Researcher: The target is a prefoldin subunit from Gryllus longicercus: MNMDDEKPEASFADVERILNRYNEYQTEHAEMISVLERMESELQRTVNDLDSLRQVGEDSYYYRVSGMPKMKVRDVLPYLQQEKMKKEKQIENLRKKIVQHNEEMTEFKRKHMKRMDTKDMPSTSYAETP

The starting binder is a 121-residue nanobody: QVQLQESGGGLEQPGGSLRLSCATSGVTGEILTIGWYRQAPGKQRELVATFLSTGSIVYADFVEGRFTISRDNAKNTVYLQMNGLRPEDTAVYYCHAEIRPPGTRITRDYWGQGTQVTVSS

The two are predicted to dock like this:
């Protein structure tokens, strides 16, 4: 876009690089939130199953959706409890990563976009400068 | 206004087969379980088979592989295929769902009217 001759192209390229990285931060954050929501939904379904299984007879047979042998309900309860705890840990770890990522994104914005002085963006009486 | 409507019951001979259907309507919340219970004269209502929230399935021990629960989500219908019927399978079969309405943590139980299955020689 430098039709005139000027042109600190390094300055233009620097702004583009900063804006692209900030957009990447925003995309990464949205992806992490989407994964978190899916993991929380999966945890809730596991919790629902545990609650429902406490109401059926221990000698009833449990069949998992994918590929597992049948099990007695009394044998599956401790297994599902362990699965619940594992999912809870994974969610907690992801939440910590999201907080850290948000802090990095905020610091990047403060450091690099404040220097671009977006409030006073030059309408560019251009010419520039030389 | 959740509604569960059973059909497919009837008279059968030992060793015979029946397919029960439960049409569901009015569901706006989360279905936690949906399946089948039965009640024979003079007995308490007992679980036969149910889907859980994850899609896993529970069968009562007396089913012994003879019944299969399935569903068609496009038709909002849950089925119980009953094979190898025995006189002790004679009962009223009820569709049952546990549903959490939107915006609440309260789980509600819903029952159909029941369909009679009679197995006699």

Where do they meet?

Modeller: The site combines a target helix carrying Arg45, Asn48, Asp49, Ser52 and Leu53 with a strand running from Tyr61 to Tyr63. The nanobody's CDR2 touches both, while CDR1 and CDR3 reach the helix. Numbering is sequential along each chain, with no antibody scheme. Every structure and outcome here is a computed view of the interface, not a laboratory measurement.

Researcher: One candidate combines S53Y in CDR2 with R100S in CDR3. Ser53 packs against target Arg45 and Asn48, hydrogen-bonds to Asn48 and makes a backbone hydrogen bond to Asp49. Arg100 also bonds to Asn48. What happens?

Modeller: The modelled interaction stays about the same, so the starting design remains the current lead. Tyr53 keeps the packing and backbone bond, but neither new residue bonds to Asn48. Those bonds may be dispensable, or the mutations may offset each other.

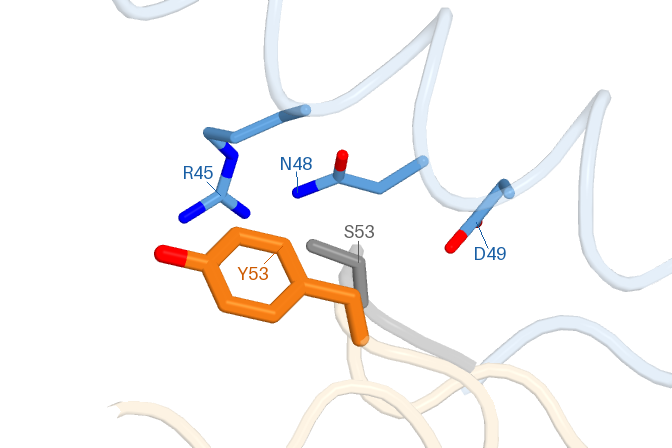
S53Y beside target Arg45, Asn48 and Asp49, with the old side chain gray, the new one orange and target residues blue. Throughout, dashed lines are the polar contacts of just the one model drawn; the discussion ignores those that don't recur across predictions.

Researcher: What about S53W alone, at that same spot on the helix?

Modeller: The modelled interaction gets weaker. Trp53 still packs on Arg45 and Asn48, but the bond to Asn48 goes, and binder Thr54 loses its backbone bond to Asp49. The bulky indole may nudge the loop out of place.

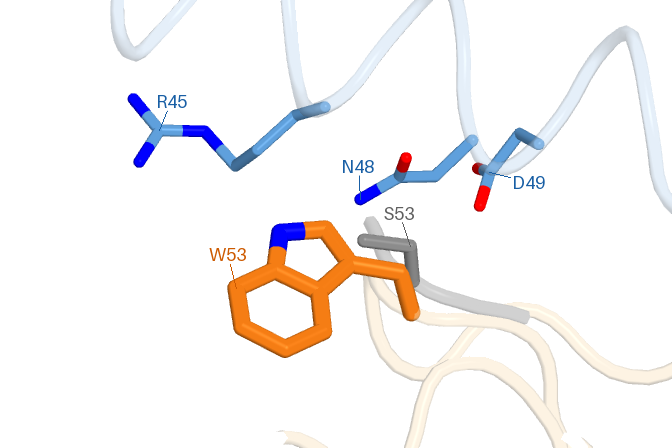
S53W with target Arg45, Asn48 and Asp49.

Researcher: In CDR1, Leu32 rests against target Asn48. How does L32K fare?

Modeller: It strengthens the modelled interaction and becomes the current lead. Lys32 packs on Asn48 just as leucine does, so the contacts don't explain the gain.

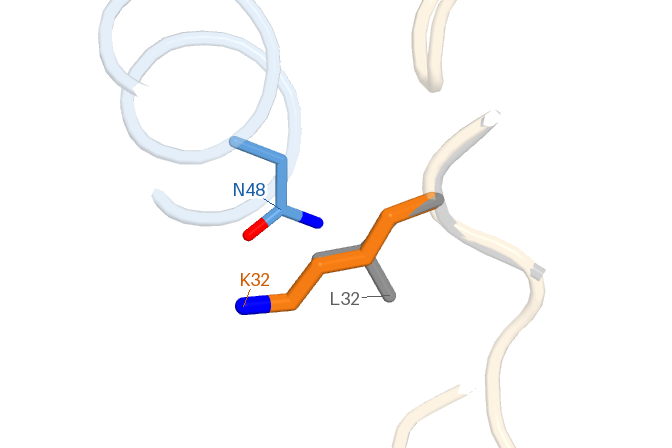
L32K next to target Asn48.

Researcher: Val58 in CDR2 only grazes target Leu53, Val56, Ser60, Tyr61, Tyr62 and Val73. What does V58Q do?

Modeller: The modelled interaction becomes much weaker, and no reliable binding arrangement emerges. Those neighbours are largely hydrophobic, and a longer, polar side chain probably fits poorly among them.

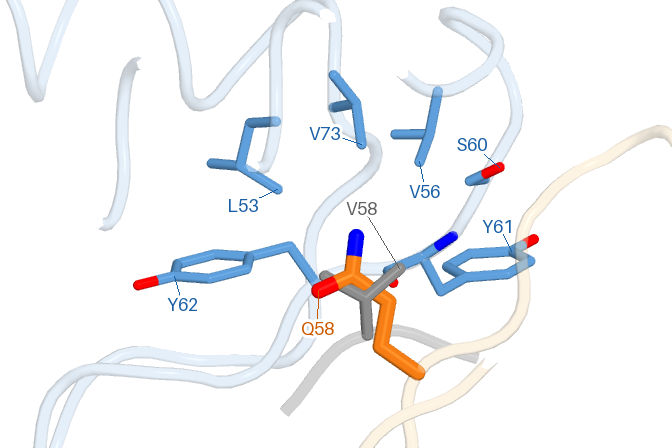
V58Q among target Leu53, Val56, Tyr61, Tyr62 and Val73.

Researcher: Binder Leu52 packs against target Asp49, Leu53 and Tyr62, bridging helix and strand. And with L52I?

Modeller: A far weaker modelled interaction results. Ile52 touches the same residues, but binder Ser53 loses both its packing and its bond with Asn48. Isoleucine branches closer to the backbone, which may shift the loop.

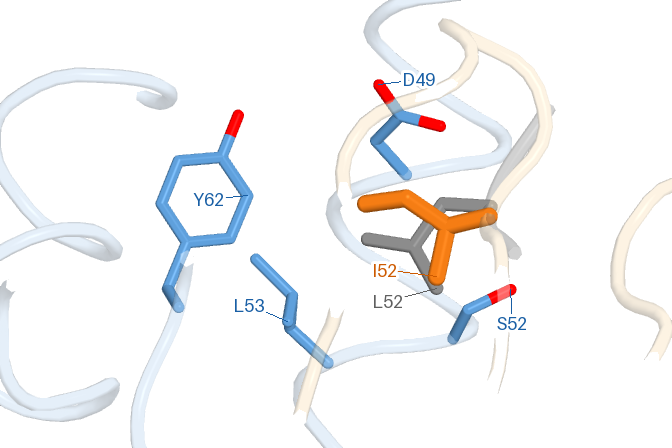
L52I with target Asp49, Ser52, Leu53 and Tyr62.

Researcher: V58E replaces the valine in that loosely contacted hydrophobic patch. What is the prediction?

Modeller: The modelled interaction weakens sharply, leaving the binder's placement uncertain. Glutamate is longer than valine, and burying its charge there would probably be costly.

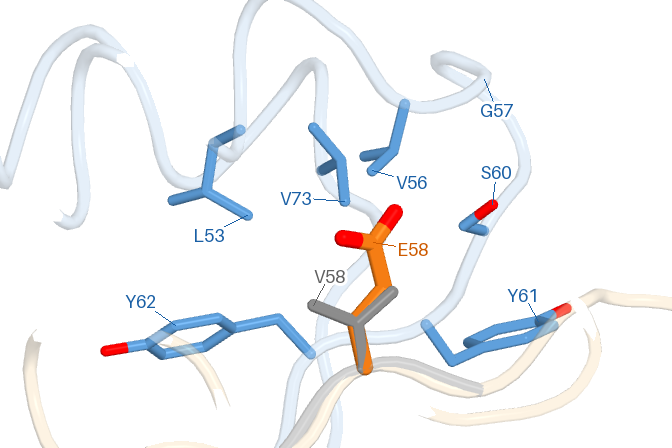
V58E, overlaid on the earlier design's pose, near target Leu53, Val56, Tyr62 and Val73.

Researcher: Thr54 in CDR2 packs on target Arg45 and Asp49, bonding to Asp49 through both backbone and side chain. What follows from T54I?

Modeller: The modelled interaction is much weaker. Ile54 keeps the packing but loses the hydrogen bonds. Binder Ser53 leaves Asn48 and bonds instead to Asp49 and the Arg45 backbone. Threonine's hydroxyl probably satisfies the carboxylate in a way a hydrocarbon cannot.

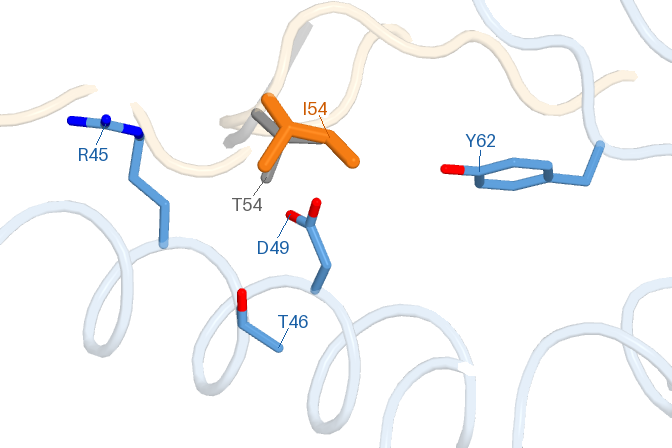
T54I with target Arg45, Thr46, Asp49 and Tyr62.

Researcher: Now S53Y comes with Y59D. Ser53 has its helix contacts, while binder Tyr59 pairs backbone to backbone with target Tyr61 and packs on Tyr63.

Modeller: The modelled interaction gets stronger, and this candidate becomes the current lead. Binder Asp59 keeps the pairing and packing, adding a hydrogen bond to Tyr63 and a salt bridge with target Lys70. Binder Ile57 now packs on Tyr63 too. Tyr53 keeps its packing and backbone bond, though it and binder Glu30 no longer bond to Asn48. The salt bridge is a plausible contributor, but neither mutation can be credited alone.

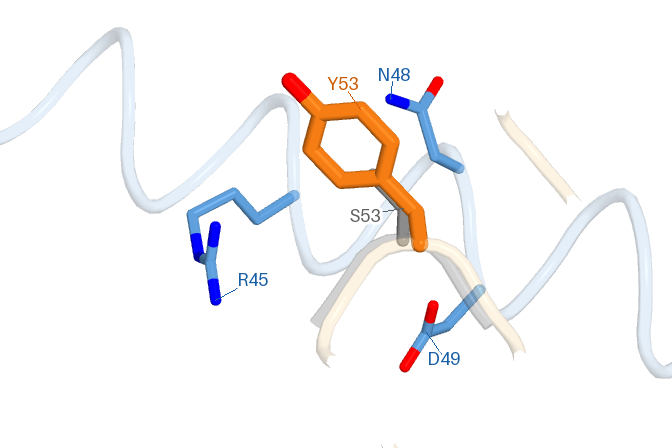
S53Y against target Arg45, Asn48 and Asp49.

Researcher: Binder Ser56 packs on target Tyr62 and hydrogen-bonds to it. How does S56A compare?

Modeller: There is little change in the modelled interaction, and the current lead stays. Ala56 gives up the bond but packs on Tyr62 and target Arg64, suggesting the hydroxyl is optional.

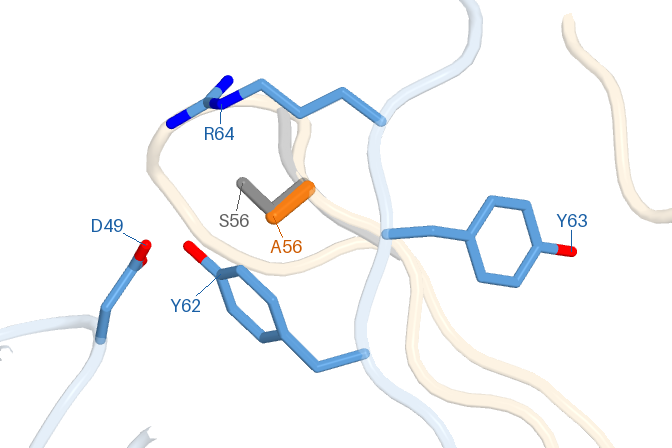
S56A near target Asp49, Tyr62, Tyr63 and Arg64.

Researcher: In the current lead, Lys32 packs on Asn48 and also forms a salt bridge with target Asp51. What about reverting it with K32L?

Modeller: That gives a stronger modelled interaction and a new current lead, retaining S53Y and Y59D. Leu32 only brushes target Asn48 and Ser52, and the salt bridge is gone, so contacts offer no explanation. The preference here seems to depend on the surrounding sequence.

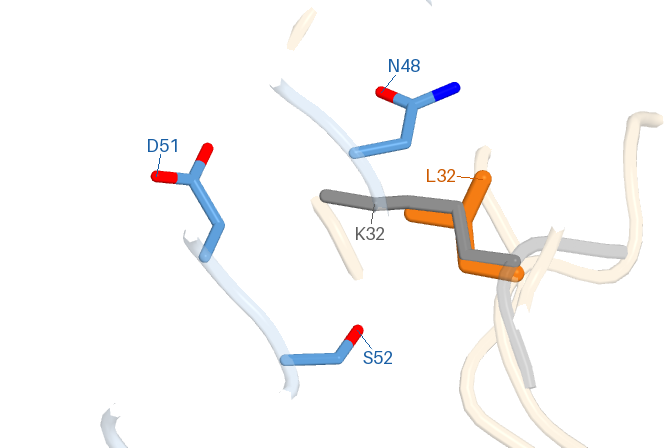
K32L with target Asn48, Asp51 and Ser52.

Researcher: Take L32F with L52F, replacing that lightly touching leucine and the one against target Asp49, Leu53 and Tyr62.

Modeller: Together they leave the modelled interaction far weaker, with no dependable pose. A ring at binder position 52 may crowd the space between helix and strand, but either mutation could be responsible.

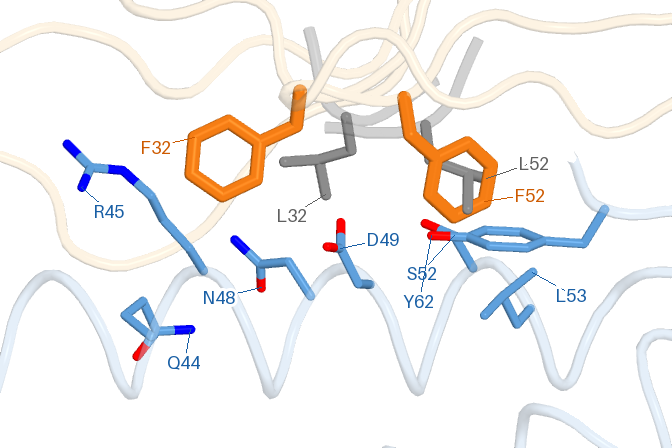
L32F and L52F with target Asn48, Asp49, Ser52, Leu53 and Tyr62.

Researcher: Tyr53 lies against target Arg45 and Asn48, its backbone bonded to Asp49. What happens with Y53R?

Modeller: The modelled interaction gets much weaker, and the complex cannot be placed with confidence. A positive charge beside Arg45 may be repelled.

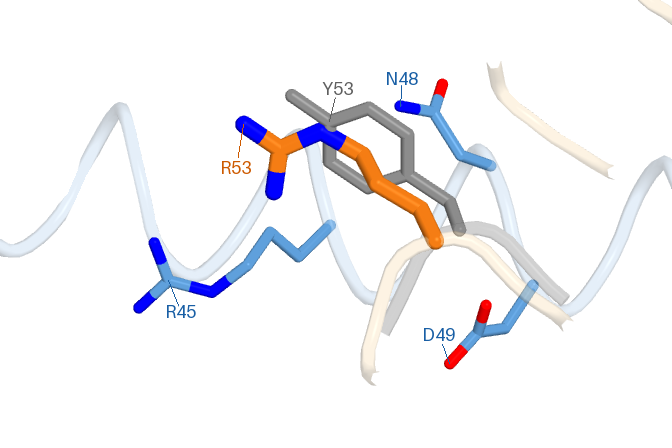
Y53R beside target Arg45, Asn48 and Asp49.

Researcher: V58M keeps a hydrophobic side chain where valine skims target Leu53, Val56 and their neighbours. The result?

Modeller: Much weaker in the model, without a trustworthy pose. Since methionine fares like glutamine and glutamate, polarity alone cannot explain these losses. All are longer than valine, so limited room is the likelier common cause.

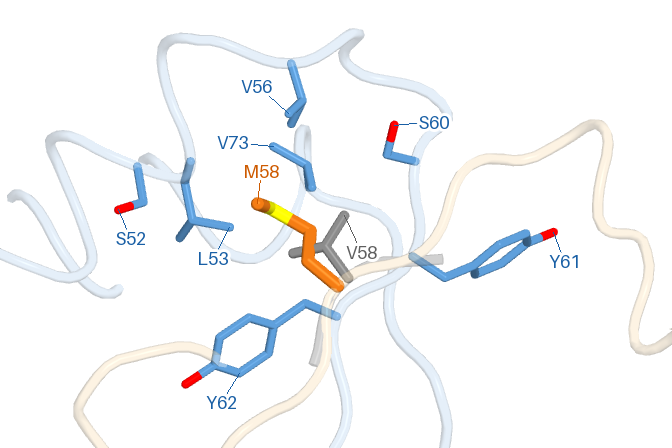
V58M among target Leu53, Val56, Tyr61, Tyr62 and Val73.

Researcher: Another candidate pairs S56F with V58R, changing the serine bonded to target Tyr62 and that same valine.

Modeller: The modelled interaction weakens greatly, and no convincing complex forms. Arg58 fits the pattern of long side chains faring poorly there, so this says little about Phe56 itself.

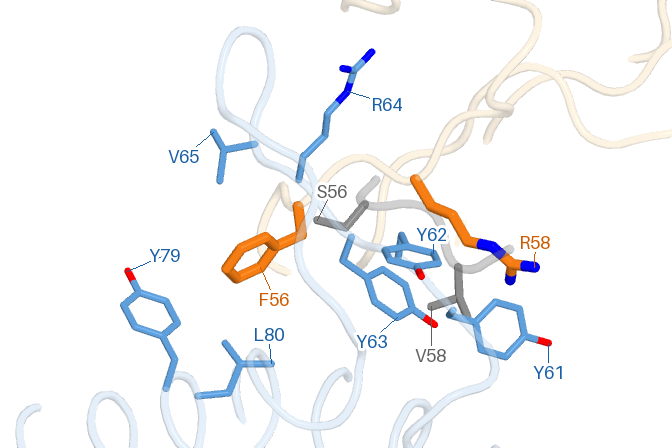
S56F and V58R with target Tyr61, Tyr62, Tyr63, Arg64 and Val65.

Researcher: What does L52R do to the leucine's seat on target Asp49, Leu53 and Tyr62?

Modeller: It makes the modelled interaction far weaker and the pose unreliable. Although Asp49 offers an opposite charge, the spot is otherwise largely nonpolar. Given the isoleucine result, it probably needs leucine's shape as well as its hydrophobicity.

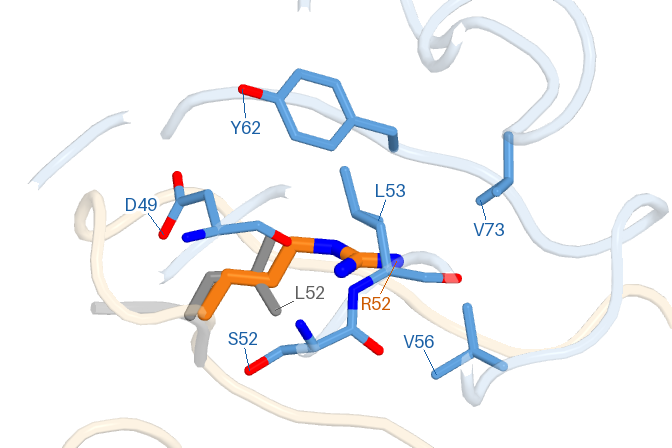
L52R, overlaid on the earlier design's pose, near target Asp49, Leu53, Tyr62 and Val73.

Researcher: Consider I57E with D59Y. Ile57 packs on target Tyr63 and pairs with its backbone. Binder Asp59 pairs with Tyr61 and engages Tyr63 and Lys70.

Modeller: The modelled interaction is weaker. The backbone pairing survives at both positions, but the packing on Tyr63, the side-chain bond to it and the Lys70 salt bridge disappear. These side-chain contacts probably reinforce the pairing, though the two mutations' effects cannot be separated.

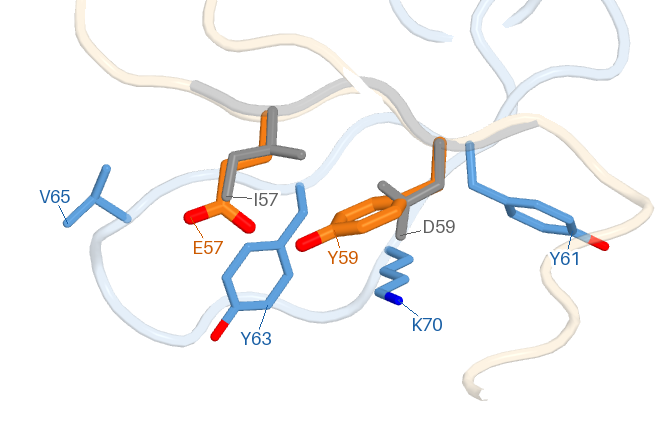
I57E and D59Y with target Tyr61, Tyr63, Val65 and Lys70.

Researcher: And S56V, in place of the serine that packs on and bonds to target Tyr62?

Modeller: The modelled interaction holds roughly steady, so the current lead stands. Like alanine, Val56 trades the bond for packing on target Arg64 while still touching Tyr62. Small side chains appear interchangeable here.

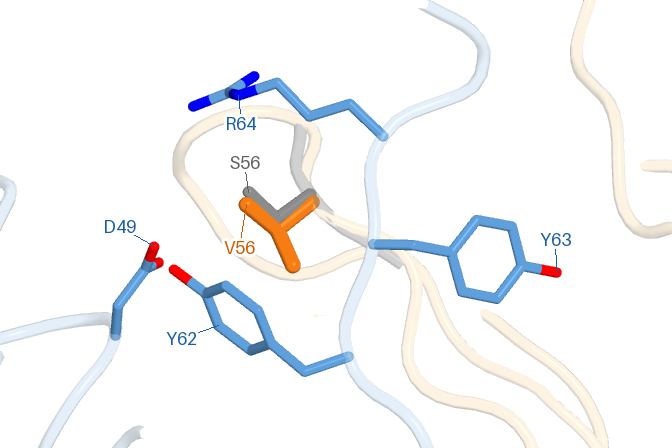
S56V near target Asp49, Tyr62, Tyr63 and Arg64.

Researcher: Y53P replaces the tyrosine that rests on target Arg45 and Asn48 and bonds to Asp49 through its backbone. How does it fare?

Modeller: The modelled interaction ends up much weaker. Pro53 packs on all those residues, but the backbone bond is lost, as is binder Glu98's bond to target Ser52. Proline has no backbone NH to donate and restricts the loop, which likely explains the drop.

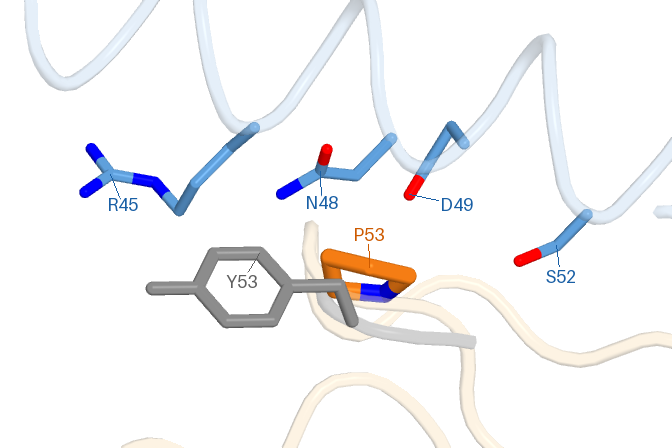
Y53P with target Arg45, Asn48, Asp49 and Ser52.

Researcher: Which design comes out best overall?

Modeller: The one carrying S53Y and Y59D, with Leu32 restored: QVQLQESGGGLEQPGGSLRLSCATSGVTGEILTIGWYRQAPGKQRELVATFLYTGSIVDADFVEGRFTISRDNAKNTVYLQMNGLRPEDTAVYYCHAEIRPPGTRITRDYWGQGTQVTVSS

Its modelled interaction is far stronger than the starting design's, and its interface is predicted with confidence.

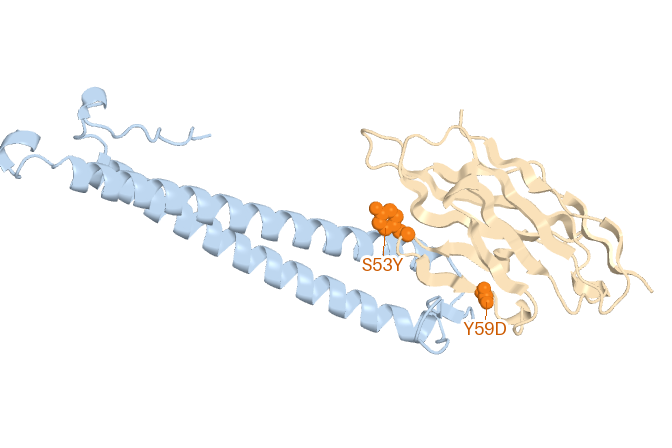
The whole final complex, with the target pale blue, the binder pale orange and side chains that differ from the start as orange spheres.

Researcher: So what does this target want from a binder?

Modeller: The predictions favor a CDR2 that holds helix and strand together. On the helix side, they favor leucine at binder position 52, a backbone at 53 that can bond to target Asp49, and threonine's hydroxyl at 54. Along the strand, binder Ile57 and Asp59 pair with target Tyr63 and Tyr61, with Asp59 also reaching Lys70. That aspartate is favored in combination with binder Tyr53. Binder Val58 is best left compact, despite its light contacts, while position 56 accepts serine, alanine or valine. Around this core, framework Leu47 packs on target Val56, and CDR3's Glu98 and Arg100 bond to target Ser52 and Asn48.

The predictions disfavor longer side chains at binder position 58, isoleucine or arginine at 52, tryptophan, arginine or proline at 53, and isoleucine at 54. Even a conservative swap in this closely fitted loop can cost much of the modelled interaction.